# Sequential Substitutions in a Nanobody Against a Modestobacter DNA Topoisomerase

The target was an ATP-hydrolyzing DNA topoisomerase from *Modestobacter* sp. Leaf380, possibly represented by a single domain. Enzymes of this class change DNA topology by passing one duplex through a transient break in another.

Target sequence: MVFPETEDDRSSTRRRVRQSAPSTMISPMTTPAKTRRRLEQRVYFLSALAQAGDHRAAVLGIVERSADRAAAVTGLRAQFGWEDLQARAVLSQQLEAWAQDRRADVATDLADARAALADLG

The binder was a nanobody, a single antibody domain that contacts its target mainly through three loops, CDR1 to CDR3.

Starting binder sequence: QVQLVESGGGLVQAGGSLRLSCAASGRTSILNDMGWFRQAPGKEREFVAVVDGFGFLTDYAHSVKGRFTISRDNAKNTVYLQMNSLKPEDTAVYYCAVEGFSKGGLRWEYWGQGTQVTVSS

A model of the two together, with the target as the first chain:
């Protein structure tokens, strides 16, 4: 017989305490703190992707003049003030991500994530 | 709409390993977080692991930390769960999920049908 443990391995059980009523199977809930962190992470990446999409020539120029990926990361961070993971996210995109519909998707997702953060208060 | 297909479940002895895969199809954003959840008989569905849209940031339930590793391959639109040092209490149906926006918030919007993992002692 195993109870849902609330010990150290179950520190996240507060997130799961009543995260789903017995009849709610399709939409597991997380704590507000974890939801905020995940939205902040989404805004963190999307803001860099949106900025890169608005400055495609500058991004391309830095990459073209860089000897390797490490140099490109350094150059992008210097130019845009991005953190390491933001610069790496920009570099990991395929070129098709700069198409008009894909850039519009990034802008929409960013706006949605920001609105959701504001609603959390 | 998004369709998720899990695979890789099965029967394994305690201490063994399994790797689950979840292939996503349909209209997905590379930026959506993807995660794994599990549900044992008679218990509520619980969070297992999550990875961000770029594969850079992960989080785990305390009960699996150090034993399970989530990763993703965006070229294949697939998320993986490597499960090592399996215990009988890991026995459950494992579900893949994609996080999206609904009703003004971030939630686990799309779910697969699940894959059974059974760990015998």
């Amino acid at each position: 017989m195993v109870f849902p443990e609330t010990e150290d391995d179950r520190s996240s059980t507060r997130r799961r305490v009543r995260q789903s009523a017995p009849s709610t199977m399709i939409s597991p809930m997380t704590t507000p703190a974890k939801t905020r962190r995940r939205l902040e992470q989404r805004v963190y990446f999307l803001s860099a992707l949106a900025q890169a999409g608005d400055h495609r020539a500058a991004v391309l120029g830095i990459v073209e003049r860089s000897a390797d990926r490490a140099a490109a990361v350094t150059g992008l961070r210097a130019q845009f003030g991005w953190e390491d993971l933001q610069a790496r996210a920009v570099l990991s995109q395929q070129l098709e991500a700069w198409a008009q519909d894909r850039r519009a998707d990034v802008a929409t997702d960013l706006a949605d994530a920001r609105a959701a953060l504001a609603d959390l208060g | 709409q998004v369709q998720l297909v899990e695979s890789g479940g099965g029967l394994v002895q305690a201490g063994g390993s399994l790797r689950l895969s979840c292939a996503a199809s349909g209209r997905t954003s590379i930026l959506n977080d993807m995660g794994w959840f599990r549900q044992a008989p008679g218990k509520e569905r619980e969070f297992v692991a999550v990875v961000d849209g770029f594969g850079f940031l992960t989080d785990y339930a305390h009960s699996v930390k150090g034993r399970f590793t989530i990763s993703r391959d965006n070229a294949k639109n697939t998320v993986y769960l490597q499960m090592n040092s399996l215990k009988p209490e890991d026995t459950a149906v494992y579900y893949c999920a994609v996080e999206g926006f609904s009703k003004g918030g971030l939630r686990w919007e799309y779910w697969g049908q699940g894959t059974q993992v059974t760990v015998s002692s």

The structures were computed, and so were the outcomes: no measured affinities support them, and every ranking is a prediction. Residues are numbered sequentially along each chain, not by an antibody scheme.

The modelled site was a largely helical surface of mixed character. Target residues Phe45, Leu49, Leu85 and Ala89 offered a greasy patch, Lys34, Arg38 and Arg42 positive charge, and Asp105 and Asp112 negative charge. A nearby loop contributed Pro28. In the starting pose, binder Phe54, Phe56 and Leu57 (CDR2) covered the greasy patch. Binder Asp33, Asp59 and Glu99 paired with basic target residues, Arg27 paired with Asp105, and Phe101 and Leu106 (CDR3) packed along the helices.

Each substitution was made on the current lead, meaning the best-ranked design so far.

## Trial 1. F56W

This substitution replaced Phe56 in CDR2 with tryptophan. It ranked lower than the starting design, which remained the current lead. Phe56 had packed on target Phe45, Leu85, Arg88 and Ala89; Trp56 kept the last three but lost Phe45, and the pose shifted. The larger indole was probably a poorer fit in a space that already held a phenyl ring.

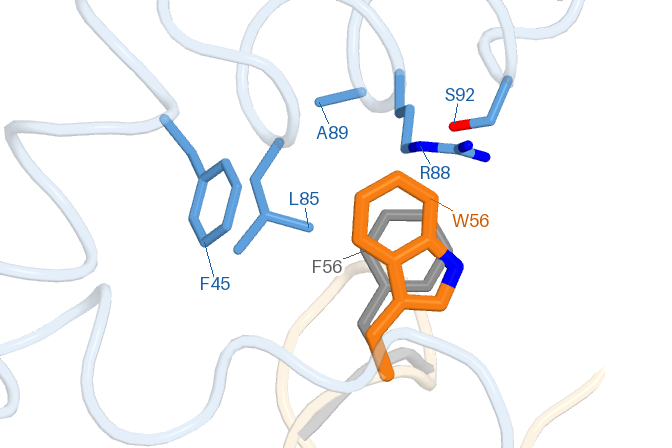
Close-up of F56W, with the old side chain in gray, the new one in orange and target residues, including Phe45, Leu85, Arg88 and Ala89, in blue. These views use one predicted model apiece and draw its polar contacts as dashes; the text goes by what most predictions agree on, which may be fewer bonds.

## Trial 2. D59N

Asp59, also in CDR2, was changed to asparagine. A predicted loss followed, and the lead was retained. The aspartate had formed salt bridges with target Lys34 and Arg37, whereas Asn59 held no lasting contact in a shifted pose. The likely reason is charge: asparagine is similar in size but neutral, so it could not pair with the two basic residues.

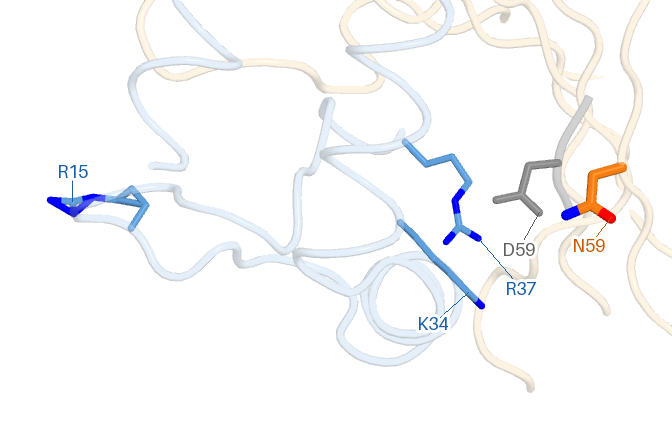
Close-up of D59N, with target residues Arg15, Lys34 and Arg37.

## Trial 3. F101V

In CDR3, Phe101 was replaced by valine. Predicted affinity rose, and the F101V design became the current lead. Phe101 had packed on target Leu39, Asp112, Ala113 and Ala116. Val101 gave up Ala116, kept the other three and added Arg42, while binder Leu106 gained packing on target Thr35. A smaller nonpolar side chain may have let CDR3 settle more favorably, although the pose moved as a whole.

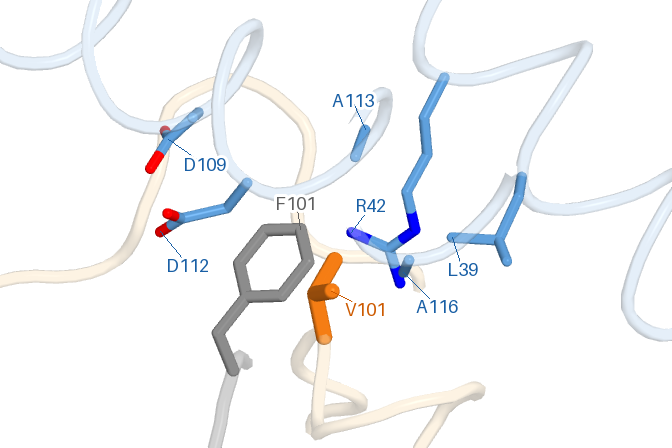
Close-up of F101V, with target residues including Leu39, Arg42, Asp112, Ala113 and Ala116.

## Trial 4. E109G

Glu109, near the end of CDR3, was changed to glycine. The calculation placed this variant level with the current lead, which was kept. Glu109 had made no stable contact, and Gly109 only grazed target Pro4. Elsewhere, binder Asp33 gained packing on Arg38 while Val101 lost Leu39. Removing a side chain that was doing little at the interface would be expected to matter little.

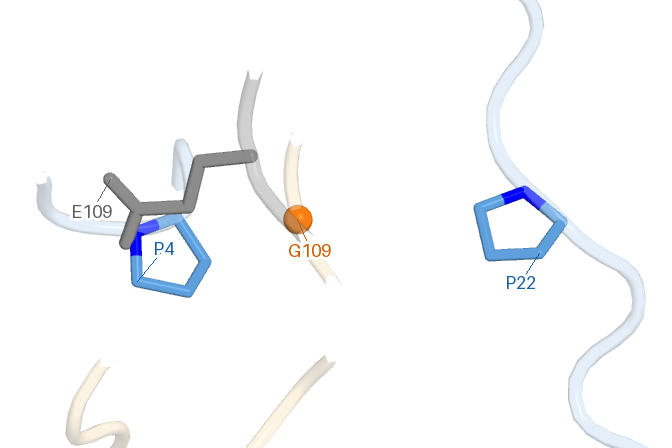
Close-up of E109G, with target residues Pro4 and Pro22.

## Trial 5. F54L

Here Phe54 in CDR2 became leucine. The substitution was disfavored by the calculation, and the lead stood. Phe54 had packed on target Phe45, Leu49 and Ala89; Leu54 retained Phe45 and Ala89 but not Leu49. Neighboring Leu57 also lost its packing on Gln41 and Phe45. A new salt bridge between binder Arg27 and target Asp109 did not offset the change. Leucine is nonpolar too, so the missing aromatic surface is the probable cause.

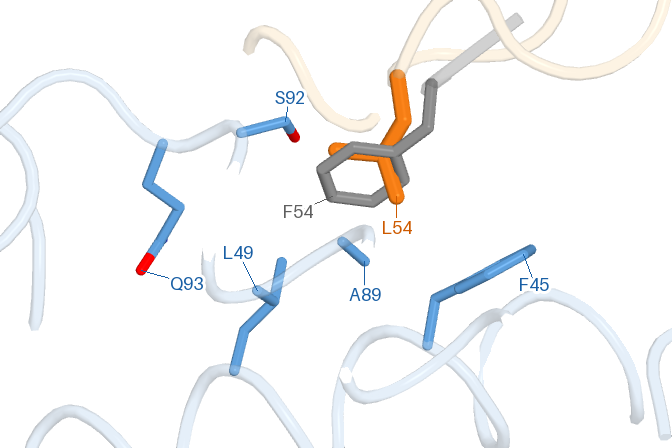
Close-up of F54L, with target residues including Phe45, Leu49 and Ala89.

## Trial 6. G104R

Gly104 in CDR3 was exchanged for arginine. The variant ranked higher and replaced the F101V design as the current lead. The contacts do not readily explain this. Gly104 had made only marginal contact with target Ala116, Asp119 and Leu120, and Arg104 settled on no partner. Val101 gained packing on Asp109 but lost Leu39, and Leu106 lost Thr35. One tentative reading is that added positive charge suited the acidic surroundings, without a defined salt bridge.

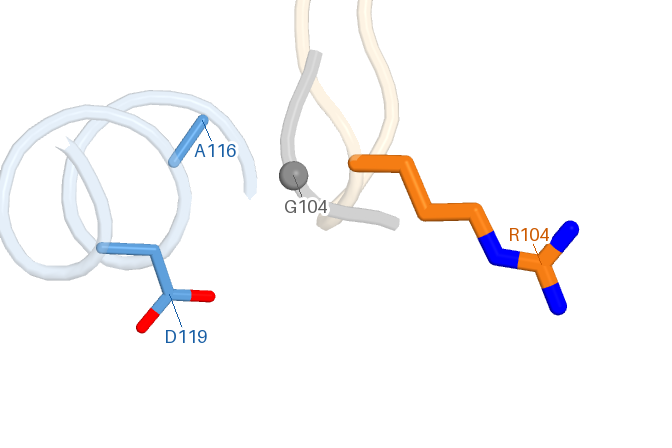
Close-up of G104R, with target residues Ala116 and Asp119.

## Trial 7. D52T and K103R

Two substitutions were made together: Asp52 in CDR2 to threonine and Lys103 in CDR3 to arginine. The predicted loss was large, and the lead was unchanged. Asp52 had touched target Gln41 and Phe45 only lightly, and Thr52 had no lasting contact. Lys103 had packed on Asp112, while Arg103 made only slight contacts with Asp112, Ala116 and Asp119. The shifted pose also lost the salt bridge from Arg27 to Asp101 and the packing of Phe56 on Phe45 and Leu85. Arginine preserves the charge of lysine, so charge loss at 103 cannot be the reason, and the pair does not show which substitution did the harm.

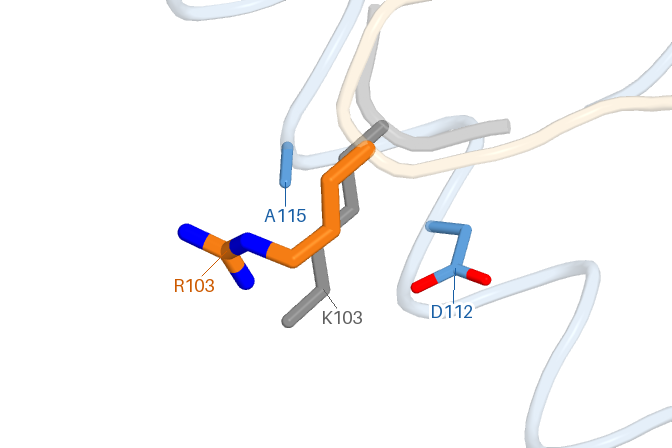
Close-up of K103R, with target residues Asp112 and Ala115.

## Trial 8. T28G and N32F

Two CDR1 residues were altered, Thr28 to glycine and Asn32 to phenylalanine. Predicted affinity was essentially unchanged, and the lead stayed in place. Position 28 remained at the margin of target Arg102, and position 32 at the margins of Arg42 and Asp109, before and after. The salt bridge from Arg27 to Asp101 disappeared. Both sites seem too peripheral for side-chain size to count for much, though opposing effects cannot be excluded.

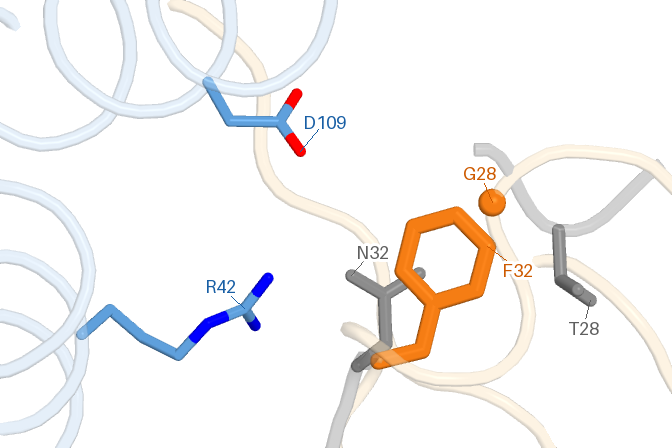
Close-up of N32F and T28G, with target residues Arg42 and Asp109.

## Trial 9. L31T and L57F

This trial paired Leu31 to threonine in CDR1 with Leu57 to phenylalanine in CDR2. The combination is expected to enhance affinity, and it became the current lead. Leu31 had lacked a stable contact in the previous lead, while Thr31 packed on target Leu46 and Leu49. Leu57 had packed on Gln41, Phe45 and Leu85; Phe57 kept all three and reached Phe3 and Pro4 as well. Arg27 gained a hydrogen bond to the backbone of Asp101, and Leu106 gained packing on Arg42. The broader aromatic surface at 57 plausibly helped, but the two substitutions were not separated.

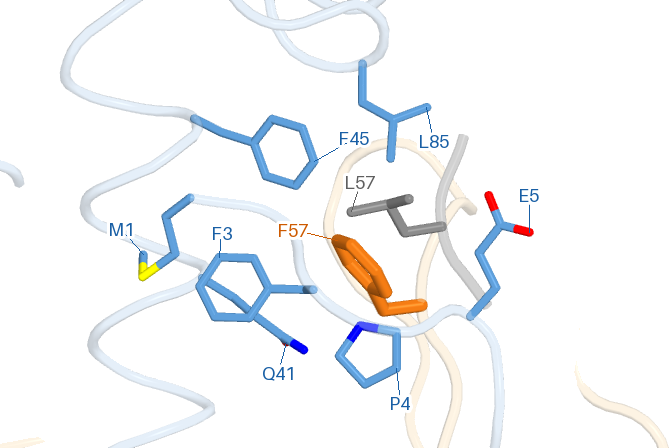
Close-up of L57F, with target residues including Phe3, Pro4, Gln41, Phe45 and Leu85.

## Trial 10. F57W

The new Phe57 was then changed to tryptophan. This design ranked lower, leaving the lead as it was. Phe57's packing on target Phe3, Pro4, Gln41, Phe45 and Leu85 collapsed to faint contacts with Arg38 and Gln41. Also lost were the Asp59 salt bridge with Lys34, Thr31 packing on Leu49 and the hydrogen bond from Glu99 to Ser27. Tryptophan was probably too bulky for the place phenylalanine had occupied.

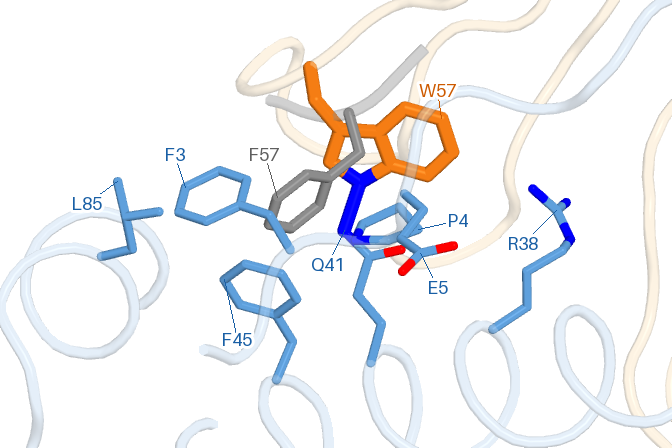
Close-up of F57W, with target residues including Phe3, Pro4, Gln41, Phe45 and Leu85.

## Trial 11. I30E and D33S

Two CDR1 substitutions were combined, Ile30 to glutamate and Asp33 to serine. No clear change was predicted, and the lead was retained. Ile30 had only brushed target Ser92 and Gln93; Glu30 packed on Leu49 and Gln93, hydrogen-bonded to Gln93 and formed a salt bridge with Arg102. In contrast, Asp33 had paired with Arg38 and Arg42, and Ser33 kept just a slight contact with Arg42. A charge interaction gained at one position may have balanced those lost at the other.

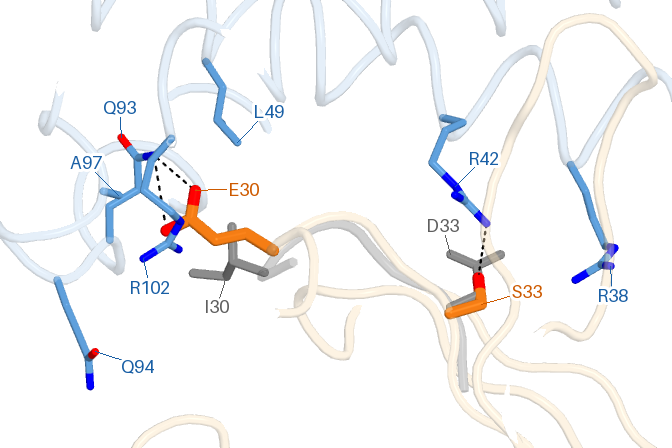
Close-up of I30E and D33S, with target residues including Arg38, Arg42, Gln93 and Arg102.

## Trial 12. D33W

Asp33 was next replaced alone, by tryptophan. Predicted affinity fell, and the lead was kept. The salt bridges with target Arg38 and Arg42 gave way to packing on Gln41 and Arg42. The shifted pose gained some contacts with target Thr6 and Asp109, but lost the Arg27 salt bridge with Asp101 and the Glu99 hydrogen bond to Ser27. Aromatic bulk was apparently a poor substitute for negative charge beside two arginines.

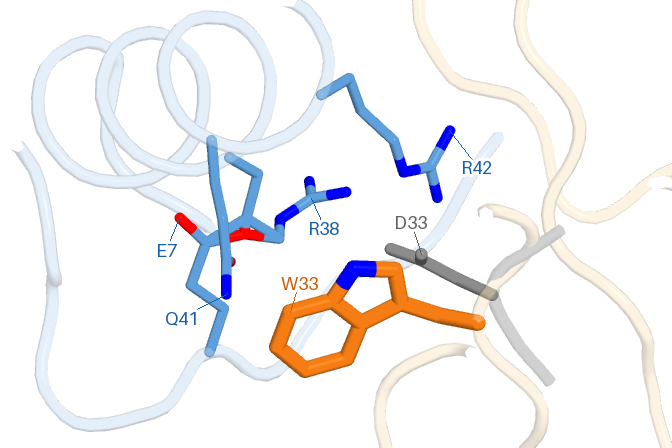
Close-up of D33W, with target residues including Arg38, Gln41 and Arg42.

## Trial 13. K103G and E109D

In CDR3, Lys103 became glycine and Glu109 became aspartate. The pair was strongly disfavored by the calculation and was not carried forward. Lys103 had packed on target Asp112; Gly103 made only glancing contacts with Ser12, Ala116 and Asp119. Position 109 went from no stable contact to a weak one with Ser20. Thr31 also lost Leu49, and Glu99 lost Ser27. Removing the lysine side chain next to an acidic residue may have contributed, but this pair cannot apportion the loss.

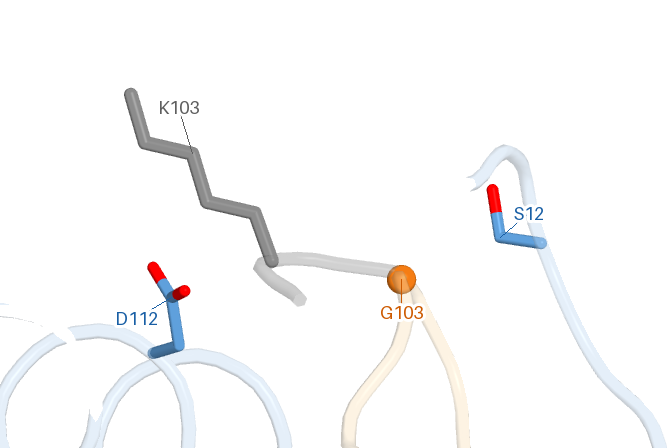
Close-up of K103G, with target residues Ser12 and Asp112.

## Trial 14. R107N and W108T

Two adjacent CDR3 residues were changed, Arg107 to asparagine and Trp108 to threonine. The double variant is expected to reduce affinity, so the lead remained. Arg107 had packed on target Met25 and Ile26, with a hydrogen bond from its backbone to Ser27. Trp108 had packed on Ser27 and hydrogen-bonded to it and to the Met25 backbone. Asn107 held nothing stable, and Thr108 only skimmed Met25 and Ser27. Two smaller side chains probably offered too little surface to this loop, but their effects were not separated.

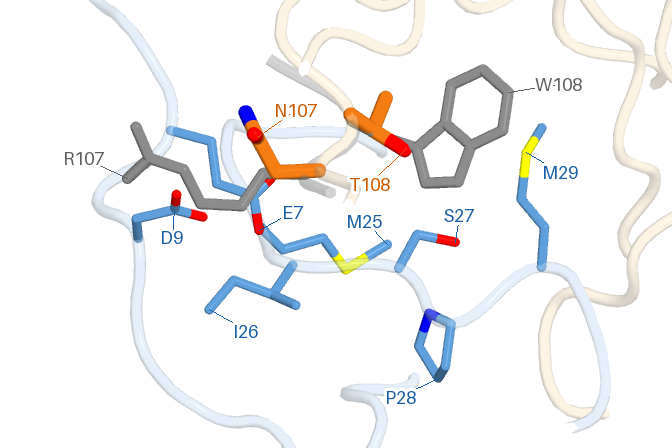
Close-up of W108T and R107N, with target residues including Met25, Ile26 and Ser27.

## Trial 15. S29T

Ser29 in CDR1 was changed to threonine. The result was a predicted tie, and the lead did not change. Ser29 had lightly touched target Asp109; Thr29 lightly touched Asp105 and Asp109. Some contacts elsewhere were lost, including Val101 packing on Asp112. Serine and threonine are both small and carry a hydroxyl, which fits the absence of a clear effect.

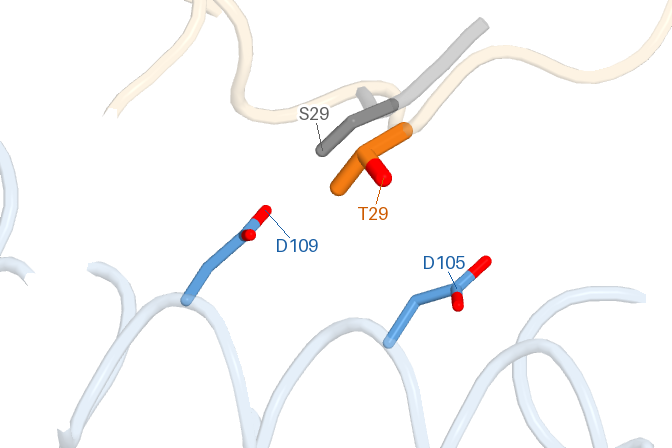
Close-up of S29T, with target residues Asp105 and Asp109.

## Trial 16. E109L

Glu109 was replaced by leucine. The calculation ranked this variant lower, and the lead was retained. Neither side chain made a stable target contact, so nothing local accounts for the result. The shifted pose lost all of Arg27's interactions with target Asp101, which may reflect an indirect effect.

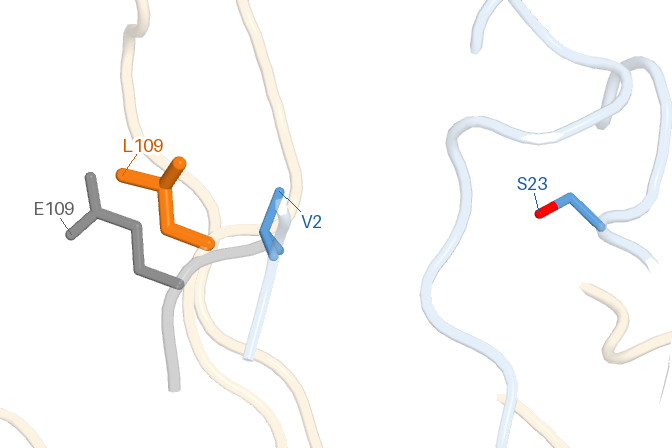
Close-up of E109L, with target residues Val2 and Ser23.

## Trial 17. F54T

Phe54 was changed to threonine. A large predicted loss resulted, and the lead stood. Packing on target Phe45, Leu49 and Ala89 shrank to Phe45 alone, and Arg27 again lost its contacts with Asp101. Threonine is smaller and more polar than phenylalanine, a likely handicap on this greasy patch.

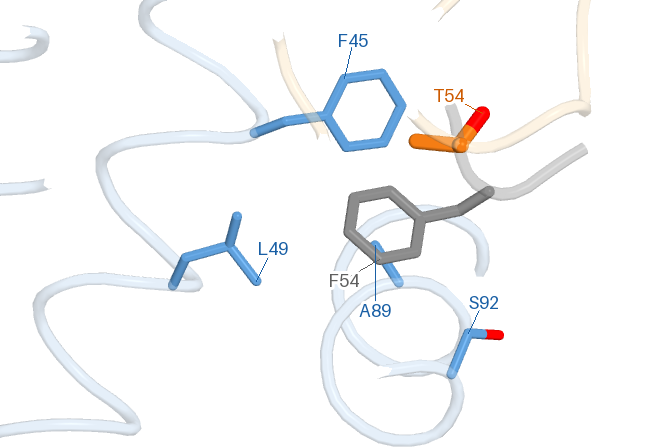
Close-up of F54T, with target residues including Phe45, Leu49 and Ala89.

## Trial 18. K103G

Finally, Lys103 was changed to glycine by itself. Predicted affinity fell, and the lead was not replaced. Packing on target Asp112 vanished, as did the Arg27 salt bridge with Asp101 and Val101 packing on Asp109. Without its side chain, position 103 could offer neither reach nor positive charge to this acidic stretch, the probable reason for the loss.

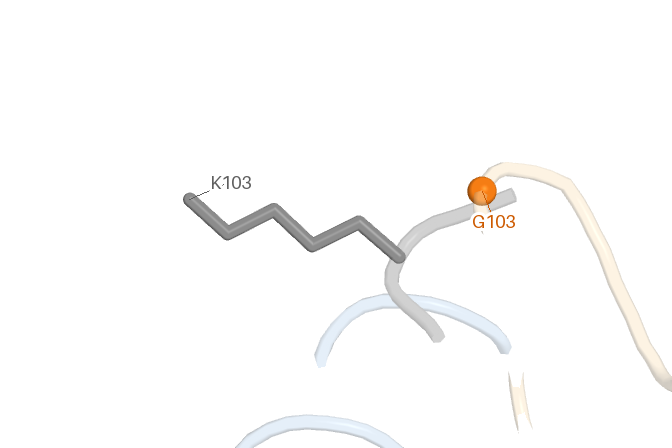
Close-up of K103G, with no target residue close enough to be drawn.

## Final design

The best-ranked design was the one from Trial 9, carrying L31T, L57F, F101V and G104R. Its predicted gain over the starting design was large.

Final binder sequence: QVQLVESGGGLVQAGGSLRLSCAASGRTSITNDMGWFRQAPGKEREFVAVVDGFGFFTDYAHSVKGRFTISRDNAKNTVYLQMNSLKPEDTAVYYCAVEGVSKRGLRWEYWGQGTQVTVSS

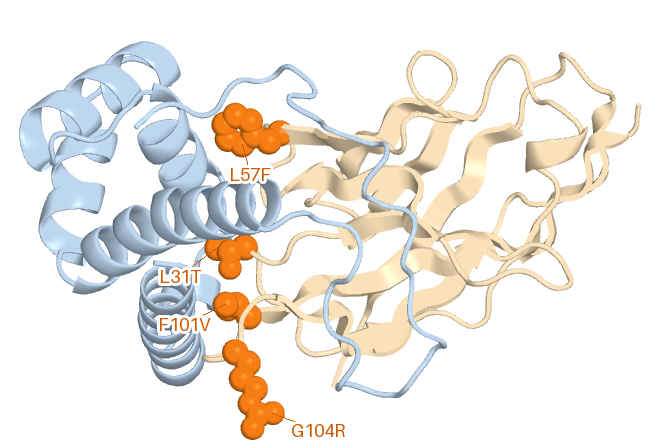
The whole final complex, with the target in pale blue, the binder in pale orange and the side chains that differ from the start as orange spheres.

## What this target wants from a binder

The predictions favored an aromatic CDR2 surface over target Phe45, Leu49, Leu85 and Ala89. Phenylalanine was preferred to leucine or threonine at 54 and to tryptophan at 56 and 57. The gain from leucine to phenylalanine at 57 came together with L31T, so its own share is unknown.

Negative charge was favored opposite the target's basic residues. Asp59 faced Lys34, and neutralizing it was costly. Asp33 faced Arg38 and Arg42; tryptophan there was disfavored, while serine was tolerated alongside I30E, so the aspartate may be replaceable if charge is supplied nearby. Glu99 made similar pairings but was never varied.

Toward the acidic helix, the calculation supported Lys103 near Asp112, and glycine there was disfavored. Arginine at 103 was tested only with D52T and remains unresolved. Arg104 was favored without a clear contact to explain it. Arg27 paired with Asp101 and Asp105, but was not itself tested.

In CDR3, a compact nonpolar valine at 101 ranked above phenylalanine. Arg107 and Trp108 covered the Met25 to Ser27 loop, and shrinking both together was unfavorable. At 109, glycine was neutral and leucine disfavored, so a lack of direct contact did not make a position free to change. The edge positions 28, 29 and 32 offered little leverage in the changes tried.

Overall, the predictions favor keeping the aromatic patch and the matched charges, and avoiding oversized rings in CDR2, small or polar replacements at 54, and loss of charge at 59 or 103.